Client: My target is a DUF2963 domain-containing protein from Phytoplasma australiense, possibly just one domain of it: MQKIKKQRNRYAEDIIEYDPTTGNKTKLIRHRRGGSKLFIKEYHPETSNLIQAIYFYPNGTKYVYIYDSQTGRRIKRTIYNKDNTIRHNQHFN

The starting design is a 93-residue helical minibinder: SKEEDKRRIKMLKELKKAVKKAIKEAPNFSKEELEEAIEIVEEILEAFEDLYWIEDQSDEAYDLVEVVYDLLADLLTKLFDLFFEAEAAEAAQ

Predicted structure:
């Protein structure tokens, strides 16, 4: 069962999810005060390493970053067009 | 504080000008300069995440954060377009 916390200021709102077993943060969703998403970040429940980040930009592009859960190293970056077709991608060693 | 807010506004205005200049100059960048610029812009965008959560930030400062964030996203996408265009040209040789 996921634990969820919401926090808000004048400009943004965060929704934070936690792993019920470890107590670690597993997901962070940030919205602007207008409700549009800024990013979604996901974290490994045991290592706490960032494993995925999705950035939503006002021009409609989305940047998806994938990371290794054990090392924290960047594995992949994919840039999507507004229509969700791939604009660019790159794999890292 | 009001002094920190004023300094942040000044920095954001200067950054806005620098980003607009970089957008215009990016077509003249070498592949290596594009790669370096991408890393710098990604780092700046990560730093902007914290600017959404500053207590007692003025509406002027917040509006600048949003404007500059949007310009940085446009610059980043342009830098990636130019970088992959350069990579494709090299692969075709």
């Amino acid at each position: 069962m996921q634990k969820i916390k919401k926090q808000r200021n004048r400009y943004a709102e965060d929704i934070i999810e936690y792993d019920p077993t470890t107590g670690n943060k597993t997901k962070l969703i940030r919205h602007r005060r207008g409700g549009s998403k800024l990013f979604i970040k996901e974290y490994h429940p045991e290592t706490s390493n960032l494993i995925q980040a999705i950035y939503f930009y006002p021009n409609g592009t989305k940047y998806v970053y994938i990371y290794d859960s054990q090392t924290g190293r960047r594995i992949k970056r994919t840039i999507y067009n507004k229509d969700n077709t791939i604009r660019h991608n790159q794999h890292f060693n | 504080s009001k002094e920190e807010d004023k300094r942040r506004i000044k920095m954001l205005k200067e950054l806005k000008k620098a980003v607009k200049k970089a957008i215009k100059e990016a077509p003249n960048f070498s592949k290596e300069e594009l790669e370096e610029a991408i890393e710098i812009v990604e780092e700046i965008l990560e730093a902007f995440e914290d600017l959404y959560w500053i207590e007692d930030q003025s509406d002027e400062a917040y509006d600048l954060v949003e404007v500059v964030y949007d310009l940085l996203a446009d610059l980043l996408t342009k830098l990636f377009d130019l970088f992959f265009e350069a990579e494709a040209a090299e692969a075709a040789q």

What is the site like?

Consultant: It consists of strands and adjoining loops, rich in tyrosine and arginine, facing the binder's second and third helices. All structures and binding effects here are predictions, with no binder made or tested. Each mutant is compared with the reference, the best design so far.

Client: What does E39D do in helix 2?

Consultant: Predicted affinity is unchanged. Neither acid holds a steady target contact, so the starting design remains the reference.

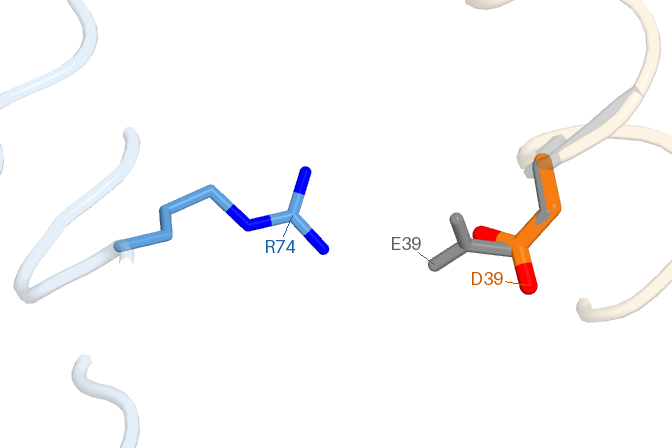
E39D near the target's R74, with the old side chain gray, the new one orange and target residues blue. Throughout, dashed lines are the polar contacts of just the one model drawn; the text goes by what most predictions agree on, which may be fewer bonds.

Client: And D59Q, in helix 3?

Consultant: Predicted binding is about the same. Aspartate forms a salt bridge with the target's R10 and a hydrogen bond to Y11, while neutral glutamine only grazes them. Those bonds appear dispensable here, and D59 stays.

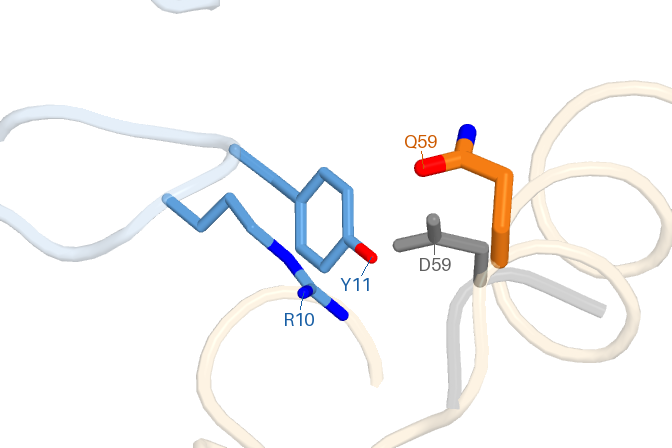
D59Q with the target's R10 and Y11.

Client: What about Y69F, in the same helix?

Consultant: It is an equivalent predicted binder, so Y69 stays. Both rings rest against the target's Y57, suggesting the hydroxyl adds little in this design.

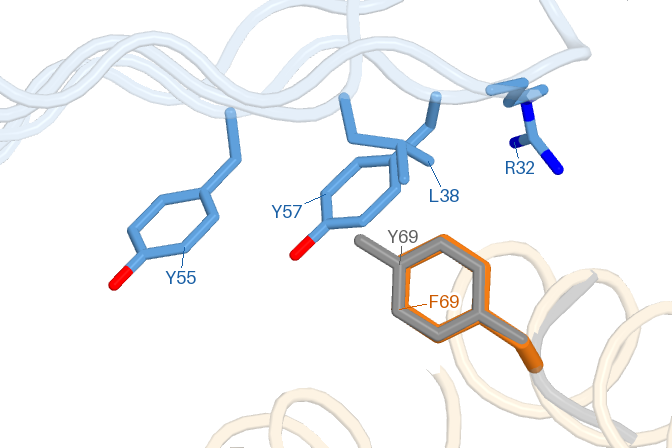
Y69F among the target's R32, L38, Y55 and Y57.

Client: How does E49Y fare in helix 2?

Consultant: Predicted binding is stronger, and this mutant becomes the reference. Tyrosine keeps the backbone hydrogen bond to the target's R30 and extends packing from F39 to L38 and Y55. Glutamate's salt bridge to K41 and hydrogen bond to Y55 pass to the binder's E46. The ring probably helps by covering a hydrophobic patch while its neighbor supplies the charge.

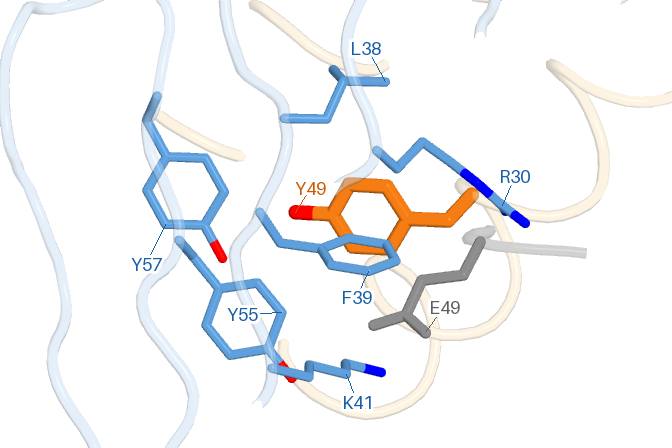
E49Y with the target's R30, L38, F39, K41, Y55 and Y57.

Client: Suppose E42R, L76K and F80S come together, across both helices.

Consultant: Predicted affinity is far lower, and all are dropped. R42 loses the salt bridge to the target's R77 and the hydrogen bond to Y65, and brings positive charge near R74. K76 adds hydrogen bonds to the target's Y57 and Y65, while S80 gives up phenylalanine's packing against Y63, R77 and I79. Repulsion is a plausible cause, but no mutation is isolated.

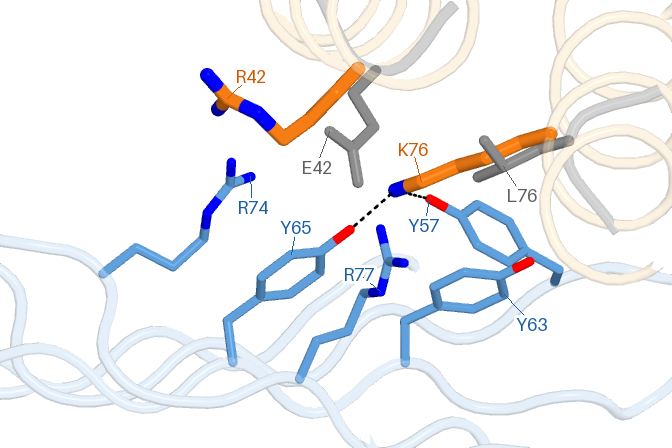
E42R and L76K with the target's Y57, Y63, Y65, R74 and R77.

Client: What of F83Y, late in helix 3?

Consultant: Predicted affinity holds level, and F83 stays. Phenylalanine has no steady target contact, and tyrosine merely brushes the target's Q90.

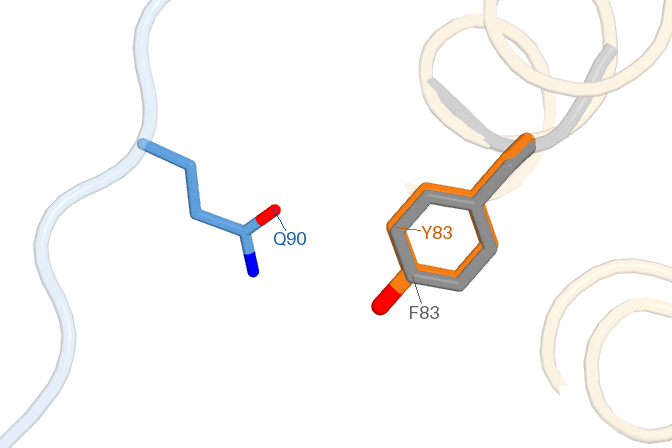
F83Y beside the target's Q90.

Client: And A73M, midway along that helix?

Consultant: It is a much poorer predicted binder and is discarded. Alanine sits against the target's Y57, with a backbone hydrogen bond to N59. Methionine still meets Y57, but that bond disappears, and the binder's L45 and Y69 both lose their packing against Y57. The longer side chain probably wedges the surfaces apart.

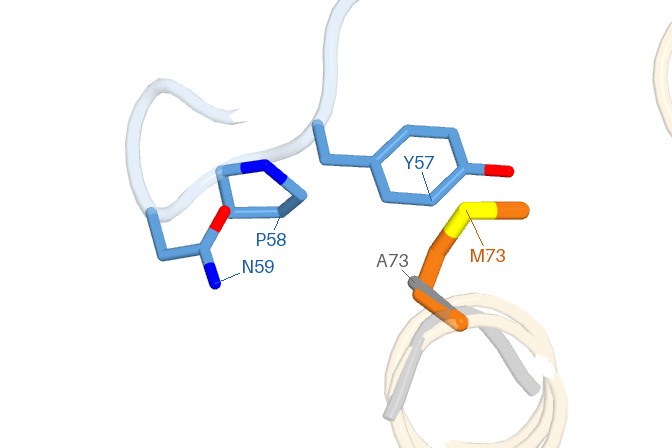
A73M with the target's Y57, P58 and N59.

Client: What happens with W53M, at the end of helix 2?

Consultant: It is predicted to stabilize the complex, making it the new reference. Tryptophan spreads over the target's Q7, R8, E13, D14 and R30. Methionine lies against A12, D14 and R30, and the binder's I54 gains a backbone hydrogen bond to the target's N9. A less bulky side chain may let the backbone settle closer.

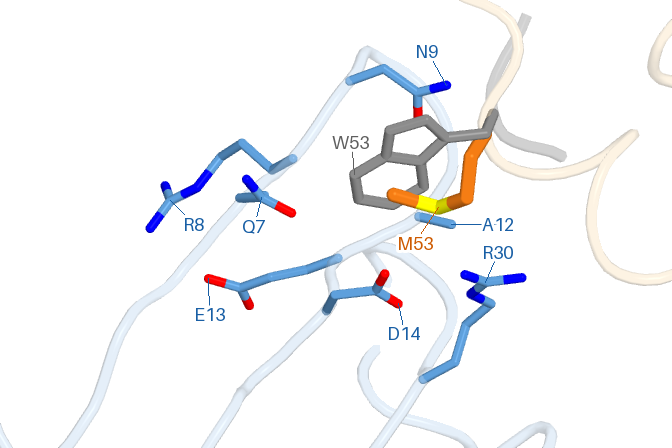
W53M with the target's Q7, R8, N9, A12, E13, D14 and R30.

Client: Does E87K, near the binder's C-terminus, change anything?

Consultant: Predicted binding hardly moves, so E87 stays. Glutamate has no lasting contact and lysine only skims the target's Q90, so charge seems unimportant there.

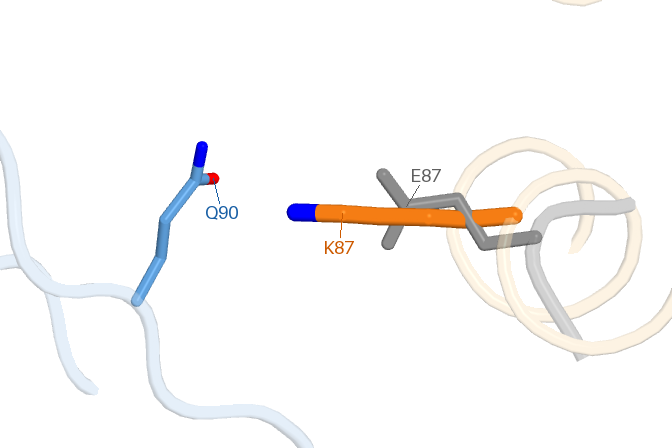
E87K beside the target's Q90.

Client: What about E55K in the loop, with D59Y and E66R in helix 3?

Consultant: Predicted binding is much weaker, and none is kept. K55 loses a faint contact with the target's N9, Y59 loses the bonds to R10 and Y11, and R66 loses the salt bridge to R32. Removing acids and adding bases probably suits this positive surface poorly. D59Q alone is tolerated, but the blame here cannot be apportioned.

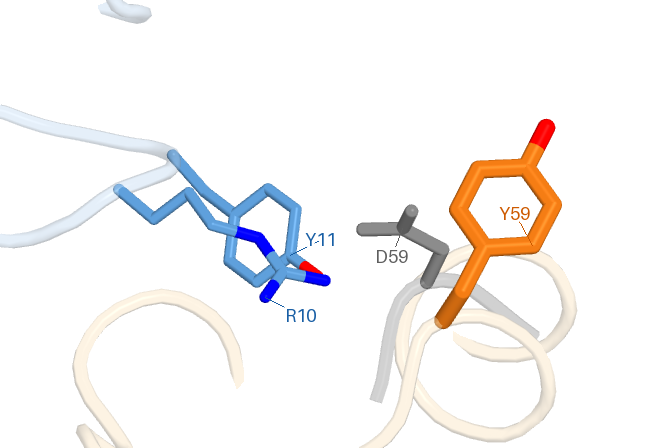
D59Y with the target's R10 and Y11.

Client: And E42D on its own?

Consultant: Predicted affinity is lower, so E42 stays. Aspartate retains the hydrogen bond to the target's Y65 and salt bridges to R74 and R77, but the binder's A73 and T77 lose hydrogen bonds to the target's N59. The shorter reach may shift the binder, outweighing new salt bridges from its E39.

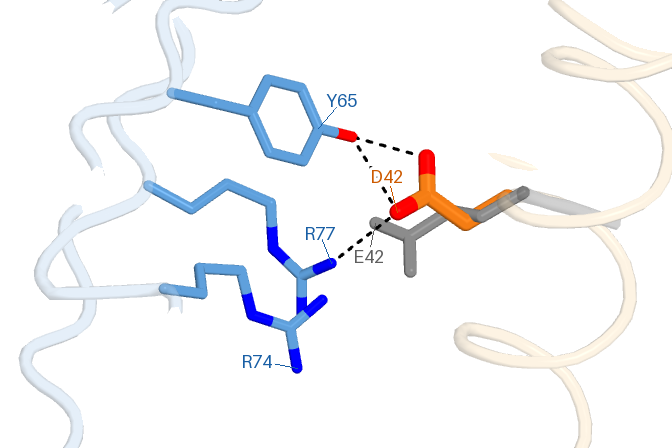
E42D with the target's Y65, R74 and R77.

Client: How do E55D, A73G and F80N do together?

Consultant: This mutant is a better predicted binder and becomes the reference. D55 still grazes the target's N9, G73 only brushes Y57 and loses the backbone bond to N59, and N80 keeps I79 but leaves Y63 and R77. The binder's E39 gains a salt bridge to the target's R74. These mostly reduced contacts don't explain the gain, and no single mutation can be credited.

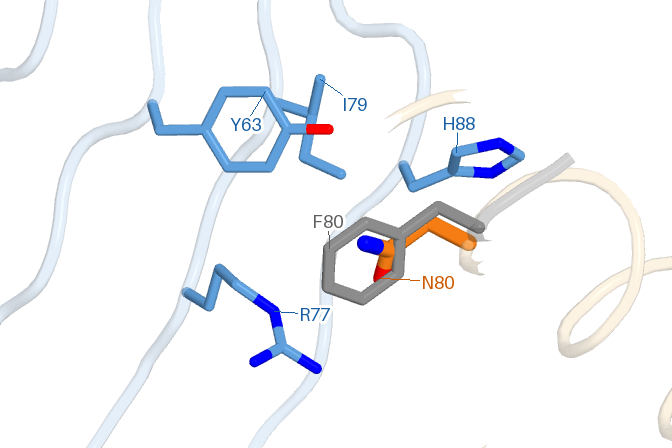
F80N with the target's Y63, R77, I79 and H88.

Client: What does F83L do?

Consultant: Predicted binding is essentially unaltered, and F83 remains. Either side chain just skims the target's Q90, so the position looks peripheral.

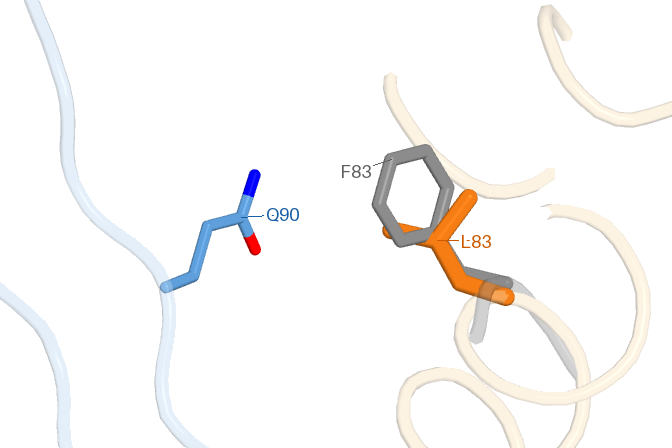
F83L beside the target's Q90.

Client: And M53F?

Consultant: Predicted affinity is similar, so M53 stays. Phenylalanine keeps the target's A12, D14 and R30 and adds R8 and E13, but loses a backbone hydrogen bond to N9. A ring smaller than tryptophan's seems acceptable.

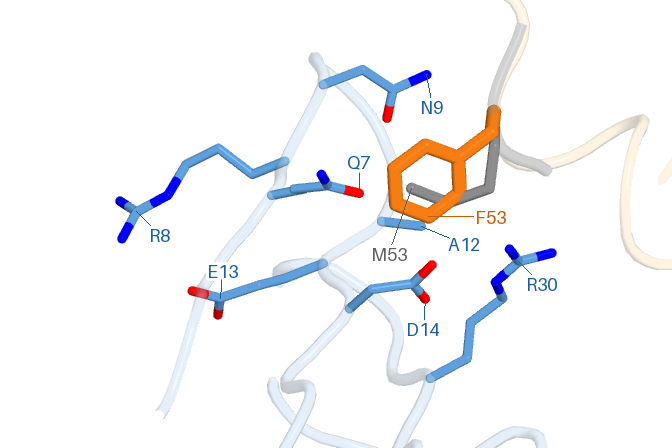
M53F with the target's Q7, R8, N9, A12, E13, D14 and R30.

Client: What about Y52D, next door?

Consultant: It is predicted to destabilize the complex and is set aside. Aspartate gains a salt bridge to the target's R32, but positions 52 and 49 both lose contact with the target's L38, and the binder's I54 loses its backbone bond. Hydrophobic cover seems worth more here than another charge pair.

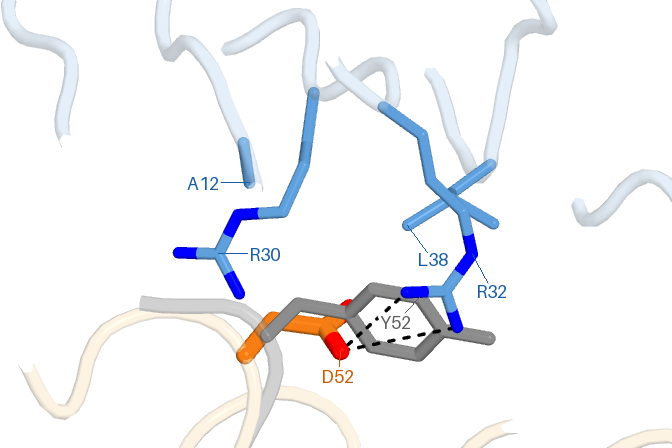
Y52D with the target's A12, R30, R32 and L38.

Client: Suppose Y49E, M53E and D59E are combined.

Consultant: Predicted binding is weaker, and the reference stands. The glutamates form salt bridges with the target's K41, R30 and R33, respectively. However, position 49 loses packing against L38 and Y55, position 53 leaves A12 and D14, and position 59 leaves R10 and Y11. Lost packing is a likely cause, consistent with the earlier E49Y result.

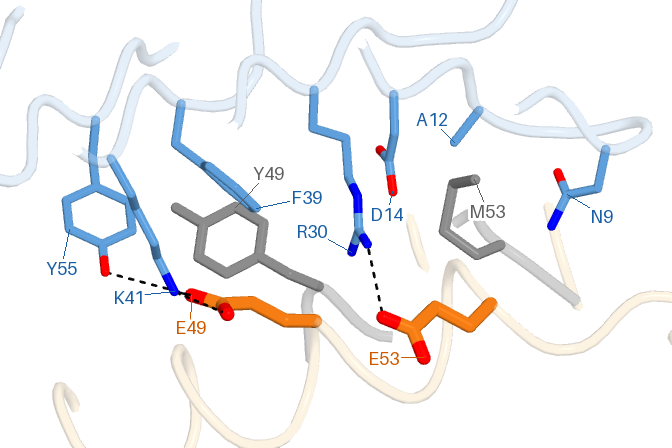
Y49E and M53E with the target's N9, A12, D14, R30, F39, K41 and Y55.

Client: How does N80H compare?

Consultant: It is a comparable predicted binder, so N80 stays. Histidine keeps the target's I79 and regains Y63 and R77, while the binder's F84 loses the target's Q90. Broader contact here brings no apparent benefit.

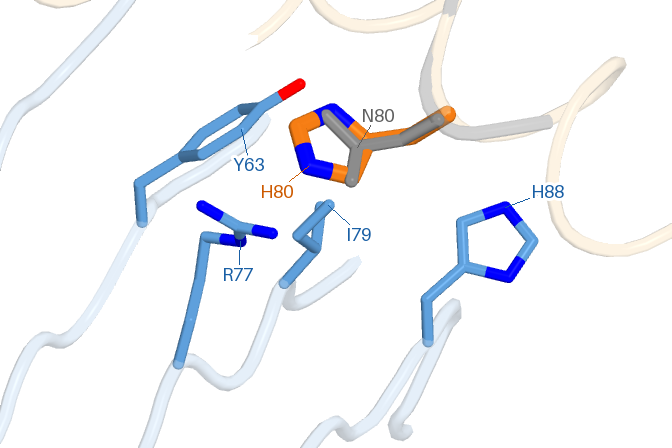
N80H with the target's Y63, R77, I79 and H88.

Client: Which design is best overall?

Consultant: The one carrying E49Y, W53M, E55D, A73G and F80N, with far stronger predicted binding than the start and a confidently modelled interface: SKEEDKRRIKMLKELKKAVKKAIKEAPNFSKEELEEAIEIVEEILEAFYDLYMIDDQSDEAYDLVEVVYDLLGDLLTKLNDLFFEAEAAEAAQ

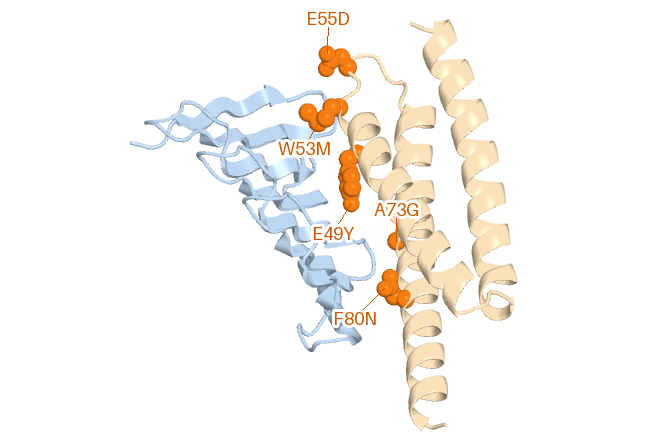
The final complex, with the target pale blue, the binder pale orange and side chains differing from the start as orange spheres.

Client: So what does this target want from a binder?

Consultant: The predictions favor a hydrophobic center flanked by acids. They favor tyrosines at binder positions 49 and 52 over the target's L38 patch, methionine or phenylalanine at 53, and a ring at 69 with a tiny residue at 73 against the target's Y57. At 42 they prefer glutamate, reaching the target's Y65, R74 and R77. The binder's E46, E66 and D81 pair with the target's K41, R32 and R87, though none is varied alone. Positions 83 and 87 look permissive, and 80 needs no large hydrophobe. The predictions argue against bulk at 73, tryptophan at 53, trading the central tyrosines for acids and, less certainly, bases facing the target's arginines.